A tyrosine on a beta strand, just ahead of an arginine, a proline and an aspartate in a loop, was the landmark on our target, a putative pre-16S rRNA nuclease from Candidatus Shapirobacteria.

The target's sequence: MNLLGLDYGKVKIGLAFADGELAEPLKVIYRPDLLEQIAEVCRELKIEKLIMGISEGQSAVKTKEFAITLIDAVGLPIEYQDETLTSQEAVAKMKEVGKRVKDEDAISAALILQGYLDGQSNNITI

The starting design, a helical minibinder of 87 residues: SGFLDEDLEIIEEAYRNPEDAYPAFQSALSHAERLARRYGSRRGMELVERVKRLMREYERGDEAALREIYETLQELYRELREEERRQ

Predicted complex (target, then binder):
């Protein structure tokens, strides 16, 4: 399944990609022109689901408001990933994977997406 | 609308960070050009073309052009906000 991870920010959004069990930093895109850029990435990479990082408070409100407009624009399912589930070990690993991408926001998106993928692997304990 | 006011704030915040300024201004211009065409704004399109000229100068190494791009984008977004109210 082709997944796109998003780290929603005030000026820019980090993007990450996965087609397996390992998330990779992809790039950063800049506001205000987000919907067209995300839609293009979704078409190019044949994305099937979006994973948005979410935290608490007003940031979560802004993220959810954007997600509503994004679902309408791309017609793809969106799931949220709690950003507080990221470990220091995962941060270190992702920096090794993201050596070719120097933007911390793309790395943050990859950490969000990796957290989602790791959580899916662990759900087999049922 | 409230979205154009928020866009002005985003442009201002991006200008404070040298790494973010020019890429954010490229995004802001792309968005503004679509709005100017949608509204049929003659003044908006004049400002779009001015930003494009300044971006060419910036890409040729005229670093001072970055401030002029910023100021012209602010004028462009204010013009578009006024034009939106006429719709």
């Amino acid at each position: 399944m082709n997944l796109l991870g998003l780290d929603y920010g005030k000026v820019k959004i980090g993007l990450a990609f996965a087609d397996g069990e390992l998330a990779e930093p992809l790039k950063v895109i800049y506001r205000p022109d987000l919907l067209e850029q995300i839609a293009e990435v979704c078409r190019e990479l044949k994305i099937e689901k979006l994973i948005m990082g979410i935290s608490e408070g007003q940031s979560a409100v802004k993220t959810k408001e954007f997600a509503i407009t994004l679902i309408d624009a791309v017609g793809l399912p969106i799931e949220y990933q709690d950003e507080t589930l990221t470990s220091q070990e995962a941060v270190a690993k992702m920096k090794e994977v993201g050596k070719r991408v120097k933007d911390e926001d793309a790395i943050s998106a990859a950490l969000i997406l990796q957290g989602y993928l790791d959580g899916q692997s662990n759900n087999i304990t049922i | 609308s409230g979205f154009l006011d928020e866009d002005l704030e985003i442009i201002e915040e991006a200008y404070r960070n040298p790494e973010d300024a020019y890429p954010a201004f490229q995004s802001a211009l792309s968005h503004a050009e679509r709005l100017a065409r949608r509204y049929g704004s003659r003044r908006g399109m004049e400002l779009v073309e001015r930003v494009k000229r300044l971006m060419r100068e910036y890409e040729r190494g005229d670093e001072a052009a970055l401030r002029e791009i910023y100021e012209t984008l602010q004028e462009l977004y204010r013009e578009l906000r006024e034009e939106e109210r006429r719709q």

Every structure and binding effect here was computed, not measured. All mutations were made in the binder.

## Round 1: Glu6

Alanine in place of Glu6, on the first helix, scored below the starting design. Neither version could be placed reliably on the target, so contacts offered no explanation.

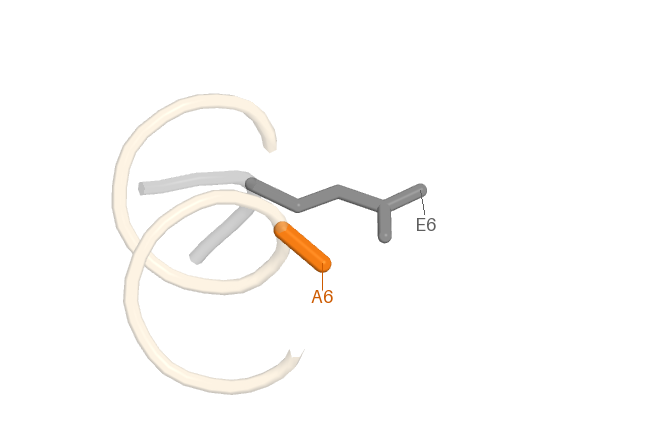
Alanine in place of Glu6, old side chain gray and new orange, with no target residue (blue elsewhere) near enough to draw. Throughout, dashed lines are the polar contacts of just the one model drawn; the text goes by what most predictions agree on, which may be fewer bonds.

## Round 2: Arg34

Asparagine in place of Arg34 reduced predicted binding. The second helix lost a positive charge, and the binder's placement stayed uncertain.

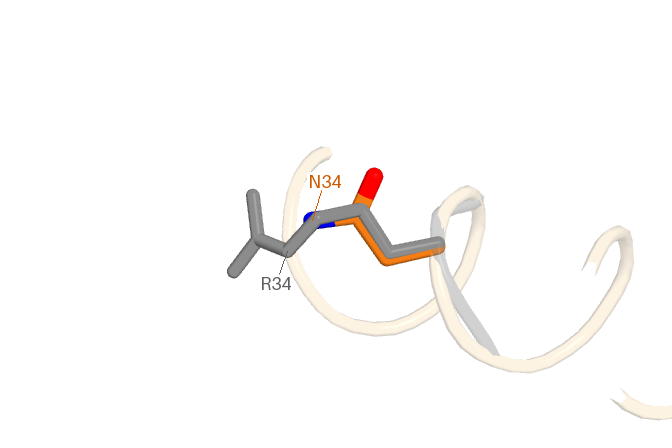
Asparagine in place of Arg34, with no target residue nearby.

## Round 3: Ser27

With leucine in place of Ser27, the design scored below the start. A greasy side chain replaced a small polar one on the second helix, but no dependable complex emerged.

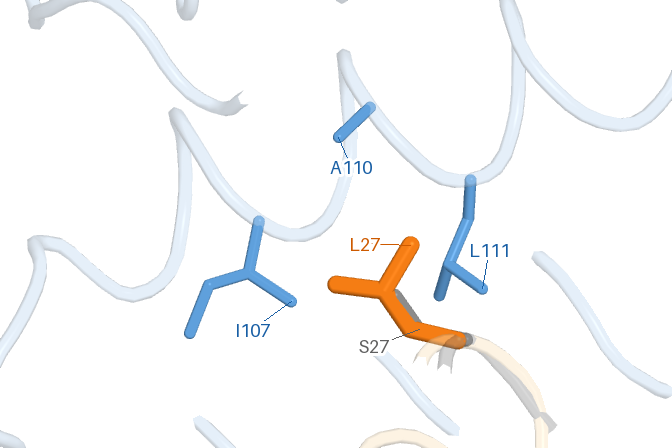
Leucine in place of Ser27, with target Ile107, Ala110 and Leu111.

## Round 4: Glu13

Aspartate in place of Glu13 reduced predicted binding. This shortened a first-helix side chain while keeping its charge, and again there were no trustworthy contacts to interpret.

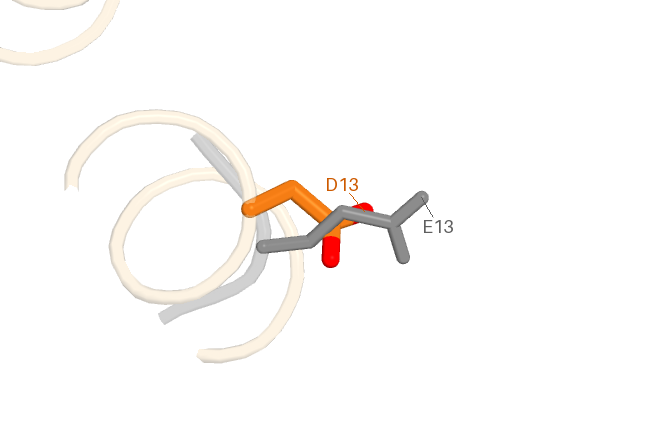
Aspartate in place of Glu13, with no target residue in range.

## Round 5: Asp7, Gln26, Ala28 and Arg38

Tyrosine in place of Asp7, alanine in place of Gln26, isoleucine in place of Ala28 and lysine in place of Arg38 together scored below the start. The mutations spanned the first two helices, and none could be singled out for blame.

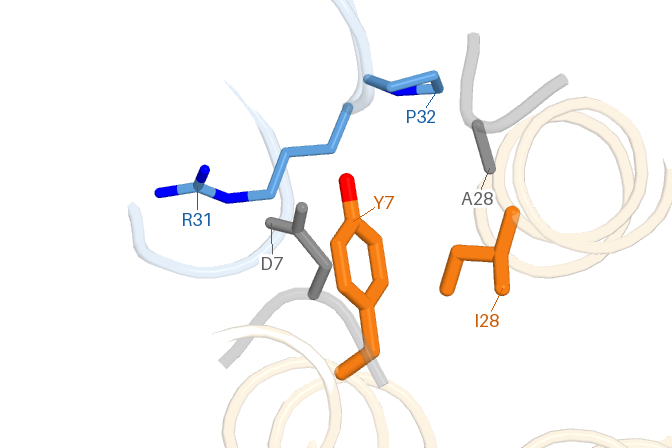
Tyrosine in place of Asp7 and isoleucine in place of Ala28, with target Arg31 and Pro32.

## Round 6: Ile10

Alanine in place of Ile10 reduced predicted binding. Trimming this hydrophobic side chain on the first helix left the docking unresolved, and the start remained the best design so far.

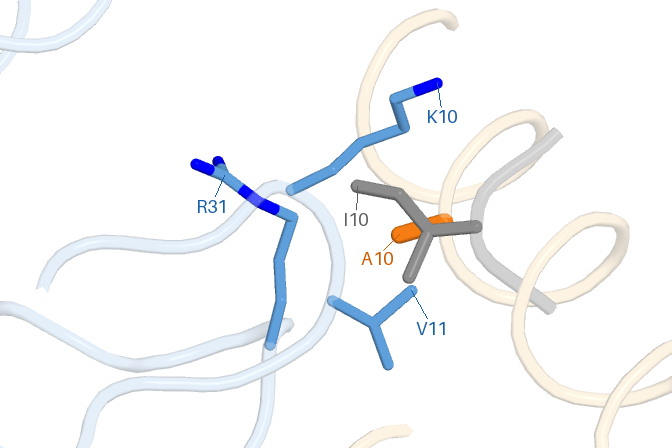
Alanine in place of Ile10, with target Lys10, Val11 and Arg31.

## Round 7: Ala24

Methionine in place of Ala24 improved predicted binding and was kept. The binder now had a credible position, with Met24 on its second helix resting against target Val11 and Tyr30. The long, flexible side chain probably reached a nonpolar patch that alanine was too short to cover.

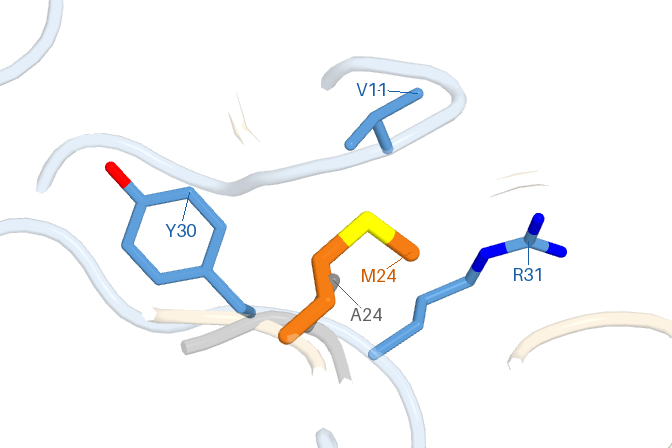
Methionine in place of Ala24, with target Val11, Tyr30 and Arg31.

## Round 8: His31

Methionine in place of His31 scored far below the best design so far. The histidine, on the second helix, had lain against target Asp33, and without it the binder's position became uncertain. A polar neighbor may have suited that aspartate in this version of the interface.

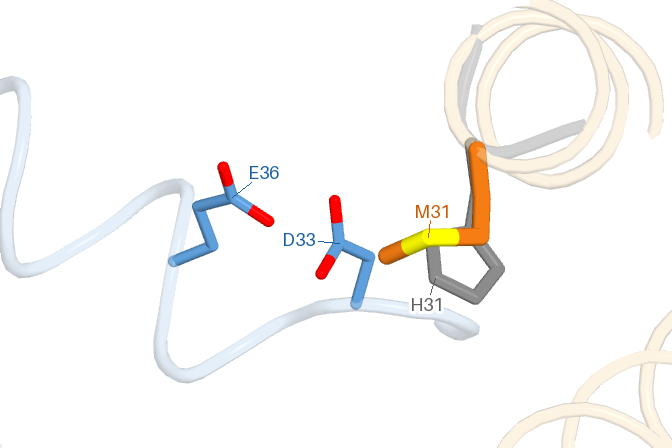
Methionine in place of His31, overlaid on the earlier pose with target Asp33 and Glu36.

## Round 9: Ser27

Glutamate in place of Ser27 sharply reduced predicted binding. The serine had touched target Tyr30 and hydrogen-bonded to its backbone, whereas the variant had no reliable fit. So close an approach probably left little room for a longer, charged side chain.

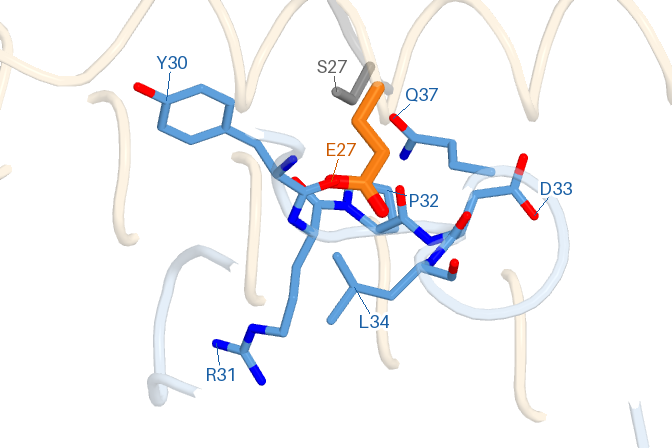
Glutamate in place of Ser27, overlaid on the earlier pose with target Tyr30 through Leu34 and Gln37.

## Round 10: Met24

With tryptophan in place of Met24, predicted binding was greatly reduced. Methionine's contact with target Val11 and Tyr30 gave way to an uncertain complex. Being hydrophobic was apparently not enough, perhaps because a broad, rigid ring could not adapt to the patch.

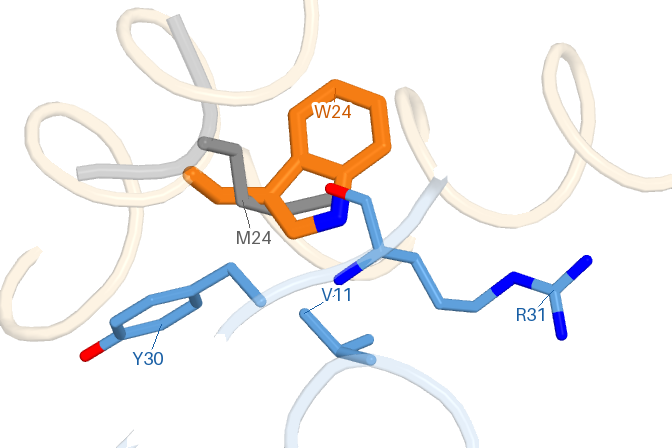
Tryptophan in place of Met24, with target Val11, Tyr30 and Arg31.

## Round 11: Gly2, Asp7, Arg16 and Ser30

Serine in place of Gly2, alanine in place of Asp7, glutamine in place of Arg16 and arginine in place of Ser30 together scored above the best design so far. All four were carried forward.

On the first helix, positions 2 and 16 made no lasting target contact before or after, while position 7 lost its contact with target Pro32. On the second, Ser30 had lacked a steady partner, but Arg30 formed salt bridges with target Asp33 and Glu40. Binder Ser27 also gained hydrogen bonds to the backbone of target Arg31 and Asp33. A positive charge facing an acidic patch was an appealing explanation, though the arginine was never tested alone.

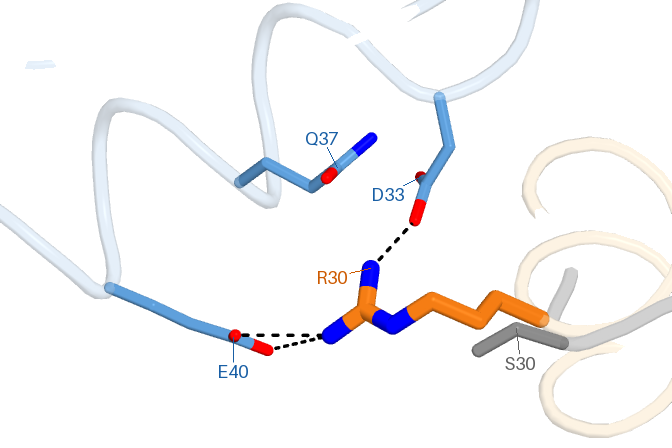
Arginine in place of Ser30, with target Asp33, Gln37 and Glu40.

## Round 12: Ile10

Glutamate in place of Ile10 reduced predicted binding. Isoleucine had leaned on target Arg31 and Pro32; glutamate kept the arginine contact and added a salt bridge to it, but lost the proline. Meanwhile binder Met24 shifted from target Val11 and Tyr30 to Arg31, and binder Ser27 lost its hydrogen bond to that arginine's backbone. The new charge pair seemingly could not repay the disturbed packing.

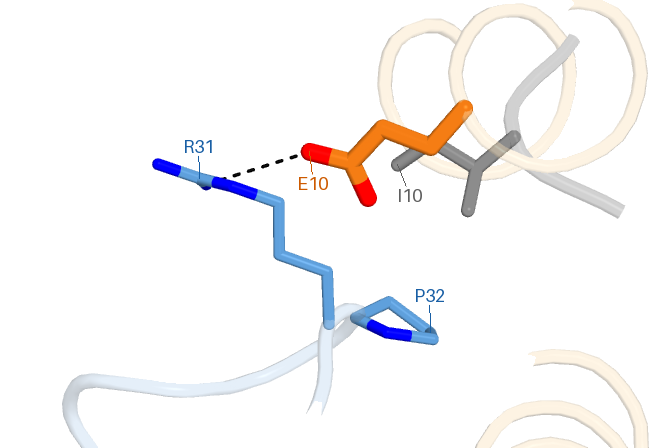
Glutamate in place of Ile10, with target Arg31 and Pro32.

## Round 13: Arg34

Histidine in place of Arg34 scored far below the best design so far. Arginine had formed a salt bridge with target Asp33 and touched Glu36, and the variant could not be docked with confidence. Shorter and mostly uncharged, histidine was presumably a poor partner for those acids.

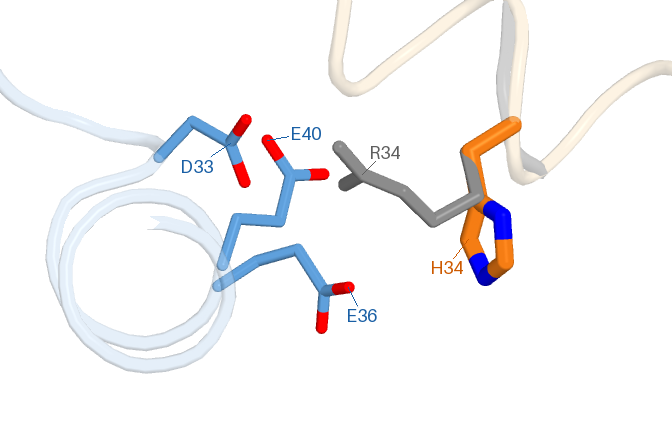
Histidine in place of Arg34, overlaid on the earlier pose with target Asp33, Glu36 and Glu40.

## Round 14: Met24

Aspartate in place of Met24 greatly reduced predicted binding, leaving no well-defined complex. Where methionine had covered target Val11 and Tyr30, a short carboxylate would likely pay for shedding water and gain little in return.

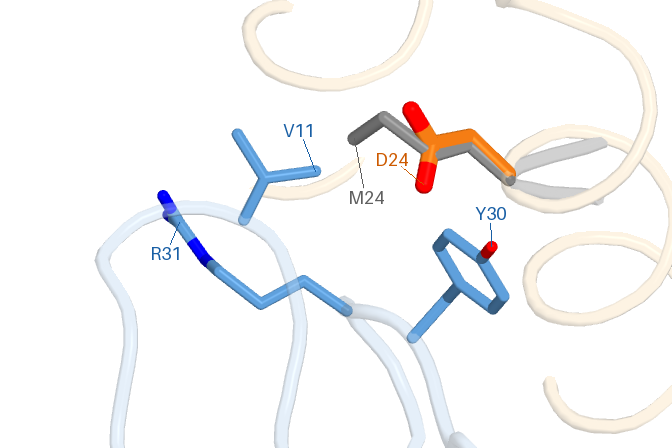
Aspartate in place of Met24, overlaid on the earlier pose with target Val11, Tyr30 and Arg31.

## Round 15: Pro23

Alanine in place of Pro23 left predicted binding essentially unchanged, and proline stayed. Both sat against target Tyr30, suggesting that either compact side chain could serve at this second-helix position.

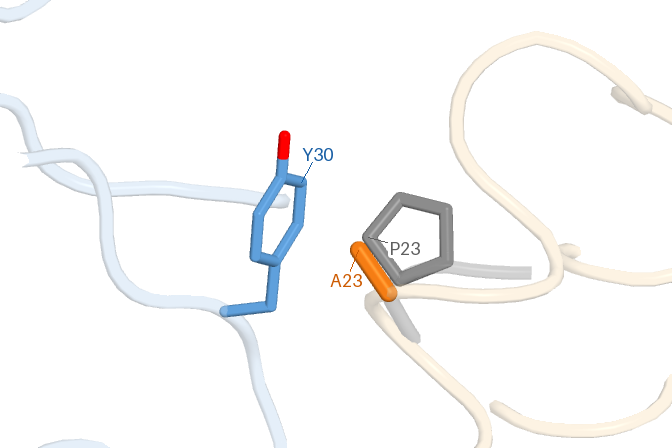
Alanine in place of Pro23, with target Tyr30.

## Round 16: Glu6, Ser27, Arg30 and His31

Arginine in place of Glu6, histidine in place of Ser27, lysine in place of Arg30 and tryptophan in place of His31 together scored far below the best design so far. No convincing arrangement survived. Binder Glu6 had formed a salt bridge with target Arg31, so reversing its charge may have caused repulsion. Larger rings at binder positions 27 and 31 may have crowded the target loop, and lysine may have bridged target Asp33 and Glu40 less well. These possibilities could not be separated.

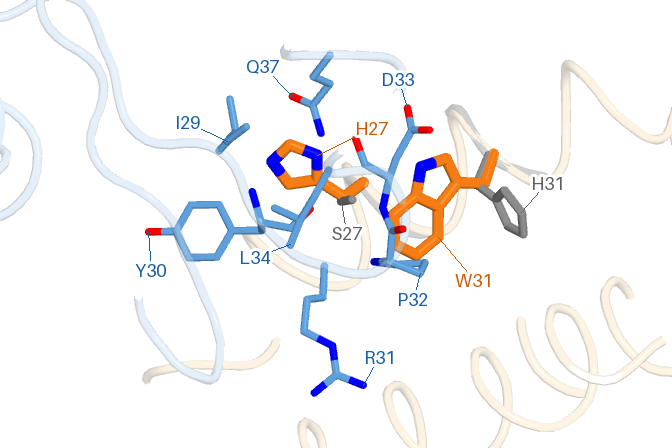
Histidine in place of Ser27 and tryptophan in place of His31, overlaid on the earlier pose with target Ile29 through Leu34 and Gln37.

## Round 17: Pro23

With isoleucine in place of Pro23, predicted binding was sharply reduced and the binder's placement became doubtful. Proline and alanine had both fitted against target Tyr30, so the branched isoleucine was plausibly too bulky.

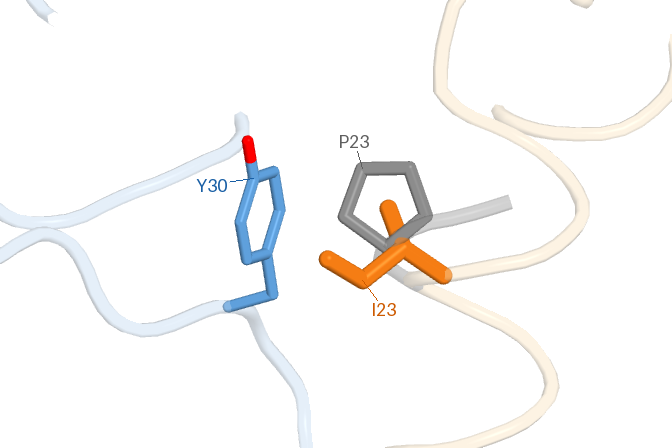
Isoleucine in place of Pro23, with target Tyr30.

## Round 18: Glu6, Ile10, Arg30 and Arg34

Aspartate in place of Glu6, methionine in place of Ile10, tryptophan in place of Arg30 and tyrosine in place of Arg34 greatly reduced predicted binding, with no reliable complex remaining. Removing both arginines that had paired with target Asp33 was a plausible cause. The first-helix mutations, at positions that had contacted target Arg31, could also have contributed.

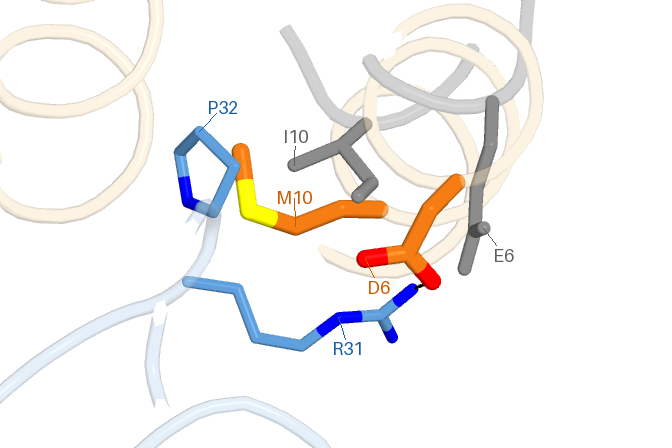
Methionine in place of Ile10 and aspartate in place of Glu6, with target Arg31 and Pro32.

## Round 19: His31

Methionine in place of His31 scored far above the best design so far and was kept. Both side chains lay against target Pro32 and Asp33, so the contacts alone did not explain the gain.

Remember that this same mutation had sharply reduced predicted binding in round 8. The only difference between the two backgrounds was the set of mutations from round 11. Perhaps, once binder Arg30 engaged target Asp33 and binder Ser27 held the loop more fully, position 31 could trade polarity for nonpolar packing.

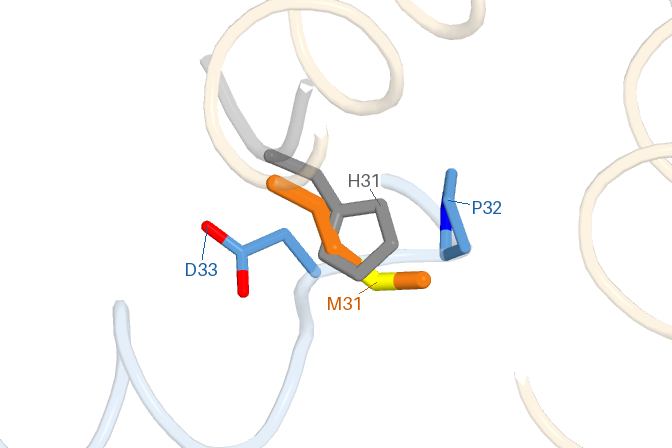
Methionine in place of His31, with target Pro32 and Asp33.

## What the predictions favored

Round 19 gave the best design overall, combining its mutation with those of rounds 7 and 11. It scored far above the start and had a confidently predicted interface.

Its sequence: SSFLDEALEIIEEAYQNPEDAYPMFQSALRMAERLARRYGSRRGMELVERVKRLMREYERGDEAALREIYETLQELYRELREEERRQ

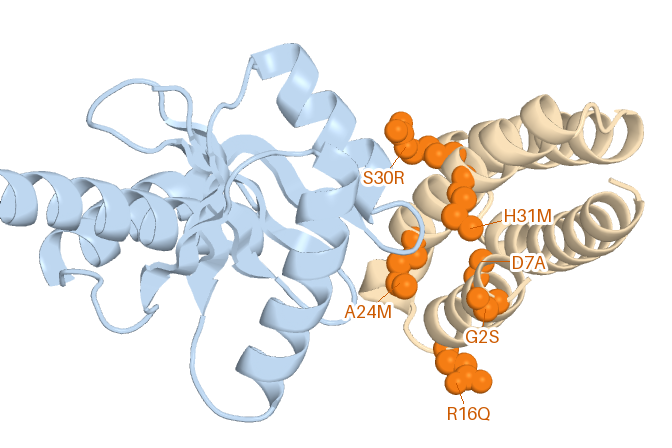
The whole final complex, target pale blue and binder pale orange, with side chains that differ from the start as orange spheres.

So what did this target want? The predictions favored a helix running from the target's Val11 and Tyr30, past its loop, to its acidic patch. At the tyrosine end, they preferred flexible, nonpolar methionine at binder position 24 over alanine, tryptophan or aspartate, and compact proline or alanine at 23 over isoleucine. Binder Asp20 also touched that patch and formed a salt bridge with target Lys12, though it was never varied.

In the middle, they favored a small serine at binder position 27, hydrogen-bonded to the target backbone. Around target Pro32 sat the binder's nonpolar Ile10, Ala28 and Met31, with that methionine helping only after the round 11 mutations were present. At the acidic end, they favored binder arginines at 30 and 34, both paired with target Asp33, and the former with Glu40 as well.

The predictions argued against bulk at binder positions 23 and 27, against an acid at 10, 24 or 27, even one that gained a salt bridge, and against giving up the arginines facing the target's acids.